# Fitting an antibody to a HicB-like antitoxin

The surface this antibody Fv covers has two parts: a set of β-strands, met mainly by the heavy chain, and a neighbouring helical face, met mainly by the light chain. It belongs to a HicB-like antitoxin domain-containing protein from Microvirga aerophila. All structures and binding effects here are predictions from modelled interfaces, with nothing measured.

Target sequence: METIRLIVEKITLGEETAARVWSPDCSGLGIIAKSHEEAVTLANRAVADLRKSRGQDRPYETVVLRSTSDLSRRRRPGPQPLHR

Starting design: VH: EVQLVESGGGLVQPGGSLRLSCAASGFTVSSFAIHWVRQAPGKGLEWVASISLRSGSTSYADSVKGRFTISADTSKNTAYLQMNSLRAEDTAVYYCARGHPSSYSANYLYSYMAYWGQGTLVTVSS VL: DIQMTQSPSSLSASVGDRVTITCRASQSIGYNLAWYQQKPGKAPKLLIYSADLLESGVPSRFSGSRSGTDFTLTISSLQPEDFATYYCQQAYFFSPTITFGQGTKVEIK

Backbone model:
């Protein structure tokens, strides 16, 4: 059983909030969505599509992990975003 | 609230040029893809061009490649479509649209079109 | 280019009817499909994205589905405000272009 980790992060696009999802276990996965829940839905579909296009038919499961970057933002002096 | 307002349409002779503008408010053009879609009178929708300033990418329909140029100016929060060597078949209402935040790609270039302007009419005729 | 073929080109239906419009992609596009509604003289309005996700503010009588390269927009109970032209659009990640179907006009009897 292969495990595909989905990293879901809160981001902003201008004044709008959104979610970004990527995976260290599925190359080329990059999704922006309106919400965490939508990001997971779209990511699960994308993983299935990418694996099929790559001939990867072994059983797998996805595991959702939350990025700590959202949680650490309030404490940062920062690297700076680079204040950007 | 997100708004897009097209301008610059009008009557032009074949071989002429026009520049369309898409003034954006309620979001920044650097954060979302901007698309131009046209609709000839009584016909369906046809995608024309897209730009993403986030990735620096542009894309064009084959029917306009080499004649049309999409661009954007972040200081004016405005996207543009420069149309050169115009033909009768370019006659249409031209809409600009903002991409939907949901995408499979960080460049946002190939996305759904969540917000649309009112359109501006371009008529190419002798 | 990915061709999107809509069916039917037009239909007439009564208020309360279940209406189904189909769109076929010329190749696999996964779930990368949107549905738009357009009324005369107005800009298109996004109804469904990612094949079956409902855009904010769109009534729940609208739904989308996918079977392979066949996509369906369903209106479960047609309302007077639903007569319009409907377009599908592919947004396939690996395509260099965006393509719309030719449209389906829904008329109320």

Numbering runs sequentially along each chain rather than following an antibody scheme. Each variant is built on the current lead, initially the starting design, and compared with it.

## 1. Heavy-chain R98K and light-chain L53Q

Together, R98K and L53Q appear detrimental to predicted binding. In the lead, R98 in CDR-H3 forms a salt bridge with target E16, and L53 in CDR-L2 rests against target E38. Lysine keeps the charge with less reach, while glutamine makes a greasy contact polar. The variant has no reliable pose, so the cause is unclear.

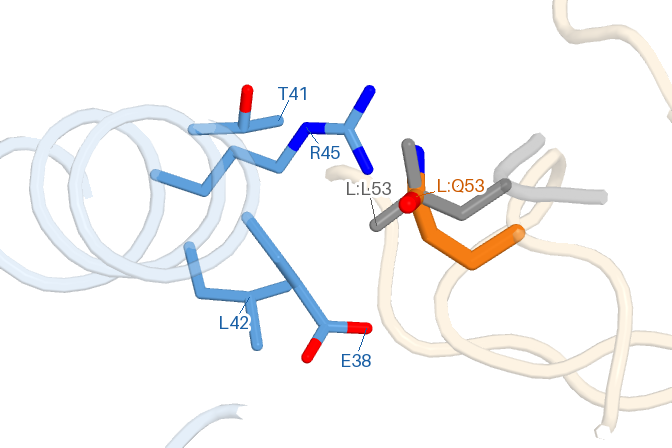
Light-chain L53Q near target E38, L42 and R45, with the old side chain gray, the new one orange and target residues blue. Each close-up shows one of several predicted models, with close polar atoms joined by dashes; the text goes by what most predictions agree on, which may be fewer bonds.

## 2. Heavy-chain S31R and light-chain S50R

The binder bearing S31R and S50R is predicted to stick less well than the current lead. S31 in CDR-H1 only grazes target L13 and G14, while S50 in CDR-L2 makes a backbone hydrogen bond with target R45. An arginine there could crowd or repel R45, but no dependable pose emerges to check this.

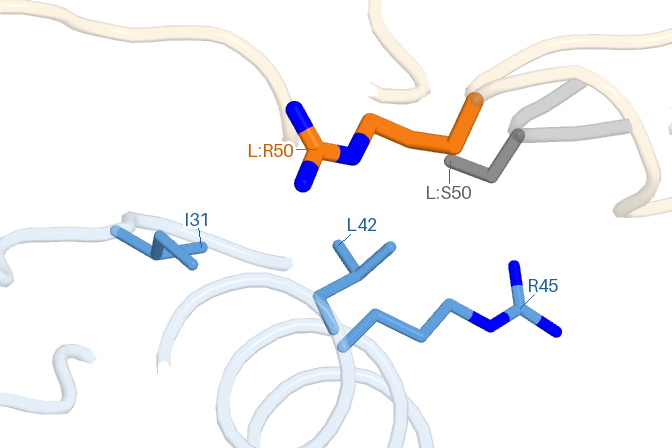
Light-chain S50R beside target I31, L42 and R45.

## 3. Heavy-chain R98H and light-chain D52F

In this binder, R98H and D52F sharply reduce predicted binding. Both replace salt-bridge partners: R98 pairs with target E16, and D52 in CDR-L2 with target R45. Mostly neutral histidine and nonpolar phenylalanine are poor substitutes for those charges, although the new pose is too uncertain to interpret.

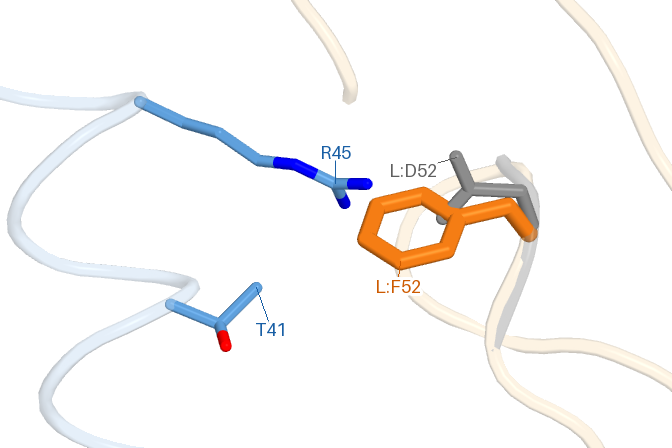
Light-chain D52F, laid onto the earlier pose, near target T41 and R45.

## 4. Heavy-chain R98H and P101D

R98H with P101D appears unfavorable for computed binding. Besides giving up the arginine facing target E16, this replaces a CDR-H3 proline lying against target K34. Aspartate might pair with that lysine, but it also brings negative charge near E16. The model settles on no clear pose.

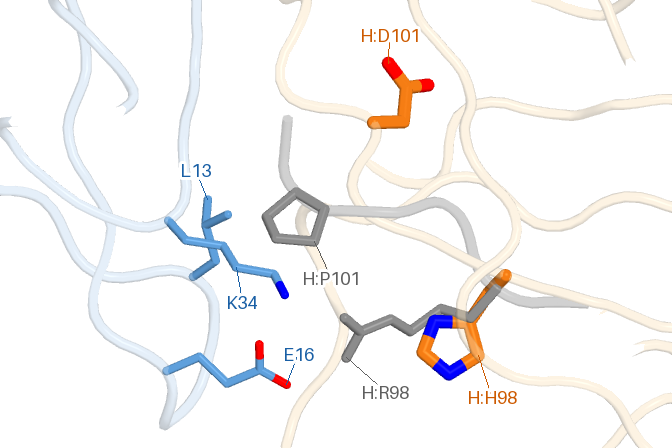
Heavy-chain P101D and R98H, laid onto the earlier pose, near target L13, E16 and K34.

## 5. Light-chain D52W and L53E

With D52W and L53E, the binder is expected to hold the target less well than the current lead. Tryptophan cannot keep the salt bridge to target R45, and glutamate puts an acid where leucine touched acidic target E38. Either could hurt, and the uncertain pose cannot separate them.

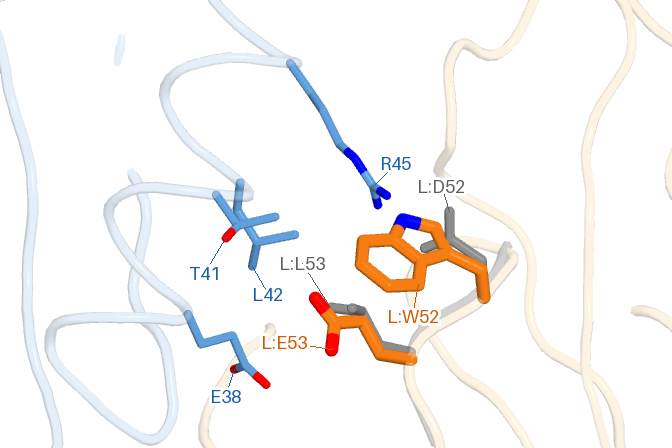
Light-chain D52W and L53E, laid onto the earlier pose, near target E38, T41, L42 and R45.

## 6. Heavy-chain S105I and Y108G

These CDR-H3 edits, S105I and Y108G, greatly boost predicted binding. I105 keeps serine's backbone-to-backbone hydrogen bond with target G30 and adds packing against it. Isoleucine favors an extended backbone, which plausibly suits pairing with a strand. G108 gives up tyrosine's contact with target I32.

Elsewhere, light-chain N32 gains a hydrogen bond to target D49, and heavy-chain R98 loses its bridge to target E16, which therefore seems dispensable. Neither edit can take sole credit, and both enter the new lead.

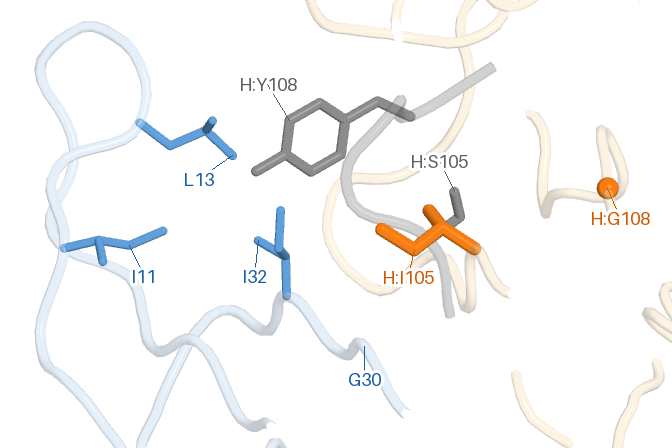
Heavy-chain S105I and Y108G with target I11, L13, G30 and I32.

## 7. Heavy-chain Y104D and light-chain D52S

Y104D with D52S appears highly detrimental to predicted binding. Y104 in CDR-H3 lies against target I31, A46 and L50, a nonpolar patch spanning strand and helix that should suit a charged aspartate poorly. Serine at 52 also forfeits the charge pairing with target R45. Without a trustworthy pose, both explanations remain inferences.

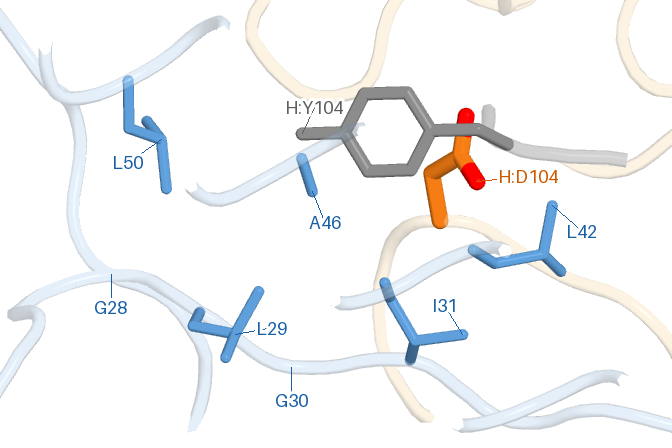
Heavy-chain Y104D with target G30, I31, L42, A46 and L50.

## 8. Heavy-chain R54M and light-chain F93Y

The binder bearing R54M and F93Y is predicted to stick about as well as the current lead. R54 in CDR-H2 only brushes target I32, and methionine finds no lasting contact. In CDR-L3, tyrosine keeps phenylalanine's packing on target L50 but not on target D49, and the pose shifts. The lead is unchanged.

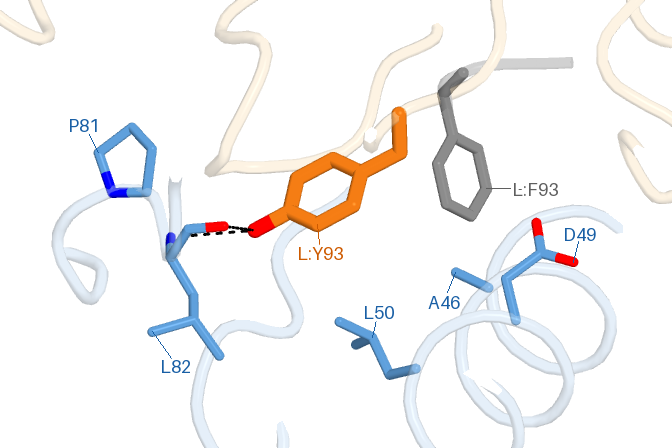
Light-chain F93Y near target A46, D49 and L50.

## 9. Heavy-chain I105H

On its own, I105H sharply reduces predicted binding. Histidine keeps neither the backbone hydrogen bond nor the packing with target G30. The pose moves, heavy-chain Y104 leaves target I31 and A46, and light-chain Y49 loses a hydrogen bond to target K34. A broad polar ring apparently fits badly where both serine and isoleucine allow strand pairing.

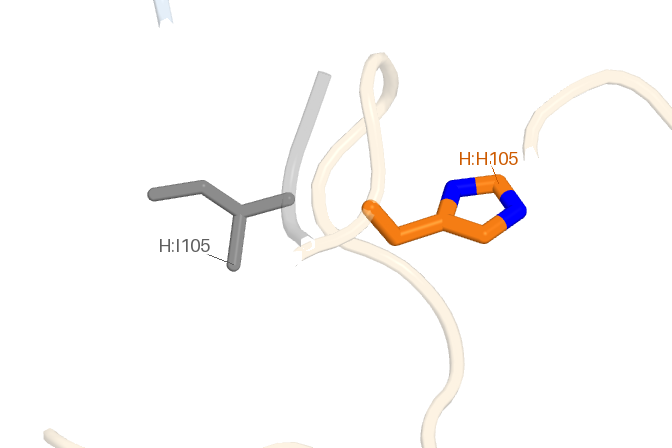
Heavy-chain I105H, with the old binder laid onto the new pose and no target residue close enough to draw.

## 10. Light-chain Y31W and F94V

Y31W with F94V appears to matter little for predicted binding. Tryptophan in CDR-L1 lies against target R45 as tyrosine did. In CDR-L3, the smaller valine gives up packing on target D49 and L50 and only skims target S53. Light-chain E55 also loses its salt bridge to target K34. The contacts do not explain why these losses cost so little, and neither edit is kept.

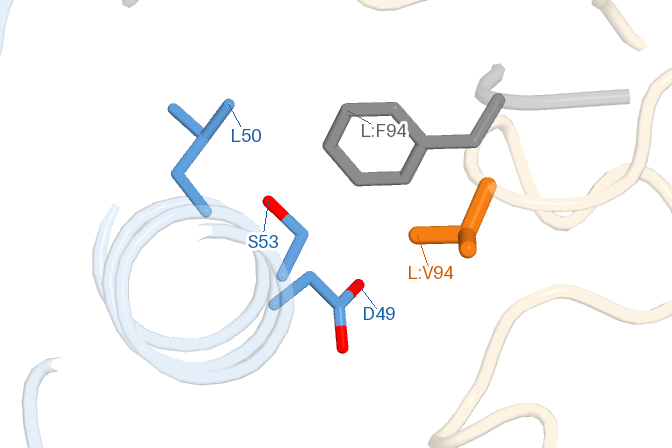
Light-chain F94V near target D49, L50 and S53.

## 11. Light-chain Y31W and S50W

Carrying Y31W and S50W, the binder is predicted to stick less well than the current lead. W31 again rests on target R45. W50 reaches target L42 and keeps the backbone hydrogen bond with R45, but loses serine's side-chain bond to it.

Heavy-chain I105 gains packing, while light-chain N32 and Y49 lose their hydrogen bonds to target D49 and K34. Since Y31W was tolerated in variant 10, bulk at position 50 is the likelier cause.

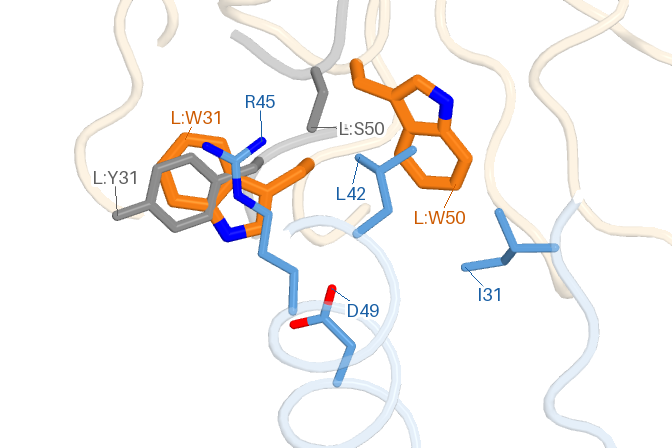
Light-chain S50W and Y31W with target I31, L42, R45 and D49.

## 12. Heavy-chain F32Y and light-chain F93W

In this binder, F32Y and F93W boost predicted binding. Y32 in CDR-H1 preserves the contact with target L13. Where F93 touched target D49 and L50, W93 packs against target I31, A46 and D49 and hydrogen-bonds to D49. Indole offers a wider face and an NH donor, a plausible advantage over phenylalanine and the tyrosine of variant 8, though it is not tested alone. Both edits join the lead.

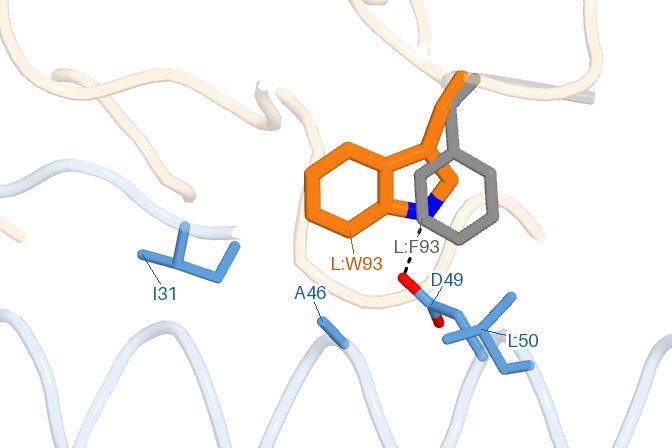
Light-chain F93W with target I31, A46, D49 and L50.

## 13. Heavy-chain R54F and light-chain S50L

R54F with S50L appears very damaging to predicted binding, and no convincing pose results. R54 has only glancing contact with target L13 and I32, whereas S50 hydrogen-bonds to target R45. Leucine adds bulk and removes the hydroxyl. This fits a preference for serine at 50, but R54F may contribute.

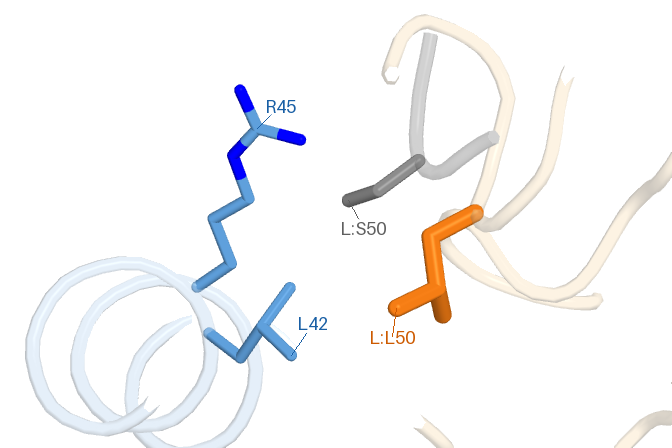
Light-chain S50L beside target L42 and R45.

## 14. Heavy-chain P101L

The binder bearing P101L is predicted to stick better than the current lead. Proline only grazes target L13 and I32. Leucine packs against both, and also against target A18 and K34. Its longer nonpolar side chain seems to fill space on the strands that proline leaves open. This variant becomes the lead.

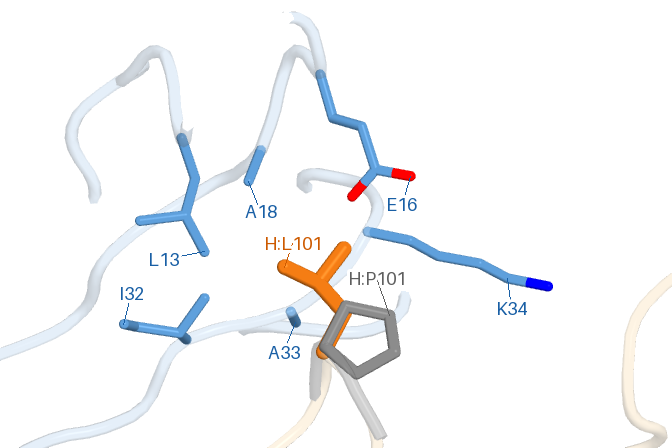
Heavy-chain P101L with target L13, A18, I32 and K34.

## 15. Light-chain Y31H and L53V

Together, Y31H and L53V greatly reduce predicted binding. H31 still lies against target R45, but the shorter valine gives up leucine's packing on target E38 and L42, only brushing E38 and R45. Light-chain S28 and N32 lose hydrogen bonds to target K52 and D49, and heavy-chain I105 leaves target R20. New contacts, from heavy-chain Y32 to target E16 and light-chain W93 to target L29, apparently do not compensate. Either edit could be responsible.

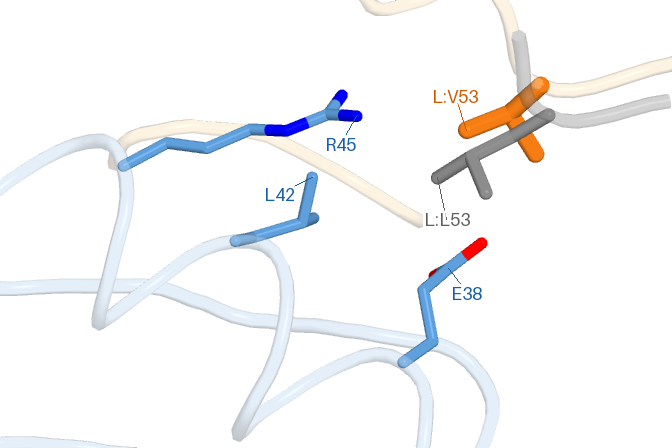
Light-chain L53V near target E38, L42 and R45.

## 16. Heavy-chain Y32H and L101R

Y32H with L101R appears detrimental to predicted binding. Histidine loses tyrosine's contact with target L13. Arginine still touches target K34, a like charge, but abandons target L13, A18 and I32. Light-chain L53 also comes off target E38. The loss probably reflects a preference for nonpolar cover on the strands.

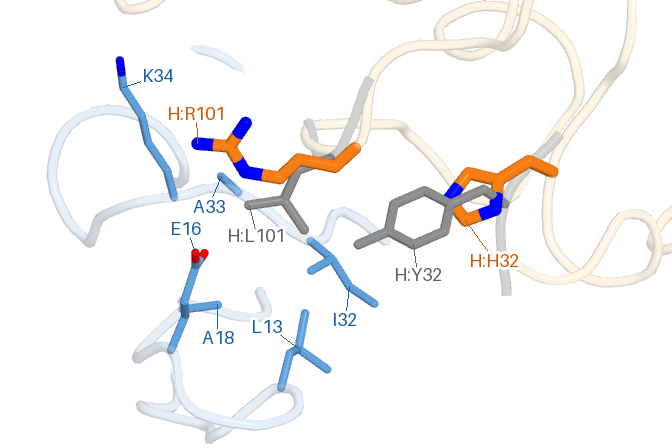
Heavy-chain L101R and Y32H with target L13, A18, I32 and K34.

## What this target wants from a binder

The best design is variant 14, with a confidently modelled interface and far better predicted binding than the start. It carries heavy-chain F32Y, P101L, S105I and Y108G, plus light-chain F93W.

Final design: VH: EVQLVESGGGLVQPGGSLRLSCAASGFTVSSYAIHWVRQAPGKGLEWVASISLRSGSTSYADSVKGRFTISADTSKNTAYLQMNSLRAEDTAVYYCARGHLSSYIANGLYSYMAYWGQGTLVTVSS VL: DIQMTQSPSSLSASVGDRVTITCRASQSIGYNLAWYQQKPGKAPKLLIYSADLLESGVPSRFSGSRSGTDFTLTISSLQPEDFATYYCQQAYWFSPTITFGQGTKVEIK

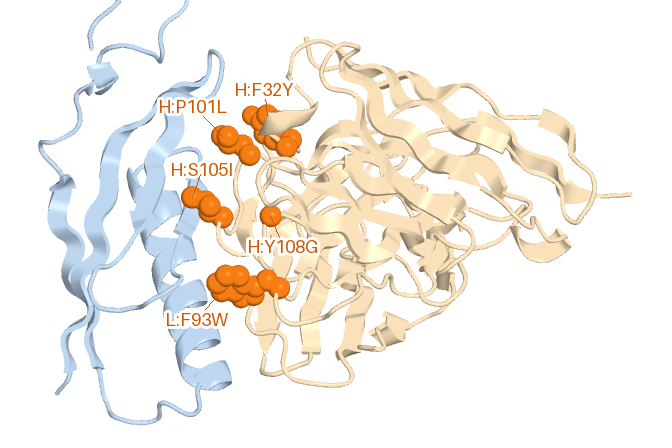
The final complex, with the target pale blue, the binder pale orange and side chains that differ from the start as orange spheres.

On the strands, the predictions favor backbone pairing surrounded by nonpolar packing. Heavy-chain S103 and I105 hydrogen-bond to the backbone of target I32 and G30. Leucine at heavy-chain 101 and an aromatic ring at 32 cover target L13, while Y104 spans target I31 and A46.

On the helix, they favor retaining the light-chain group around target R45: a small hydroxyl at 50, an acid at 52 and a large aromatic at 31. Light-chain L53 covers target E38 and L42, and W93 combines packing with a hydrogen bond to target D49.

The predictions argue against histidine at heavy-chain 105, charges at heavy-chain 101 or 104, bulk at light-chain 50, removing the acid at light-chain 52, and shorter or polar residues at light-chain 53. Only the first of these is tested alone, so the rest are more tentative.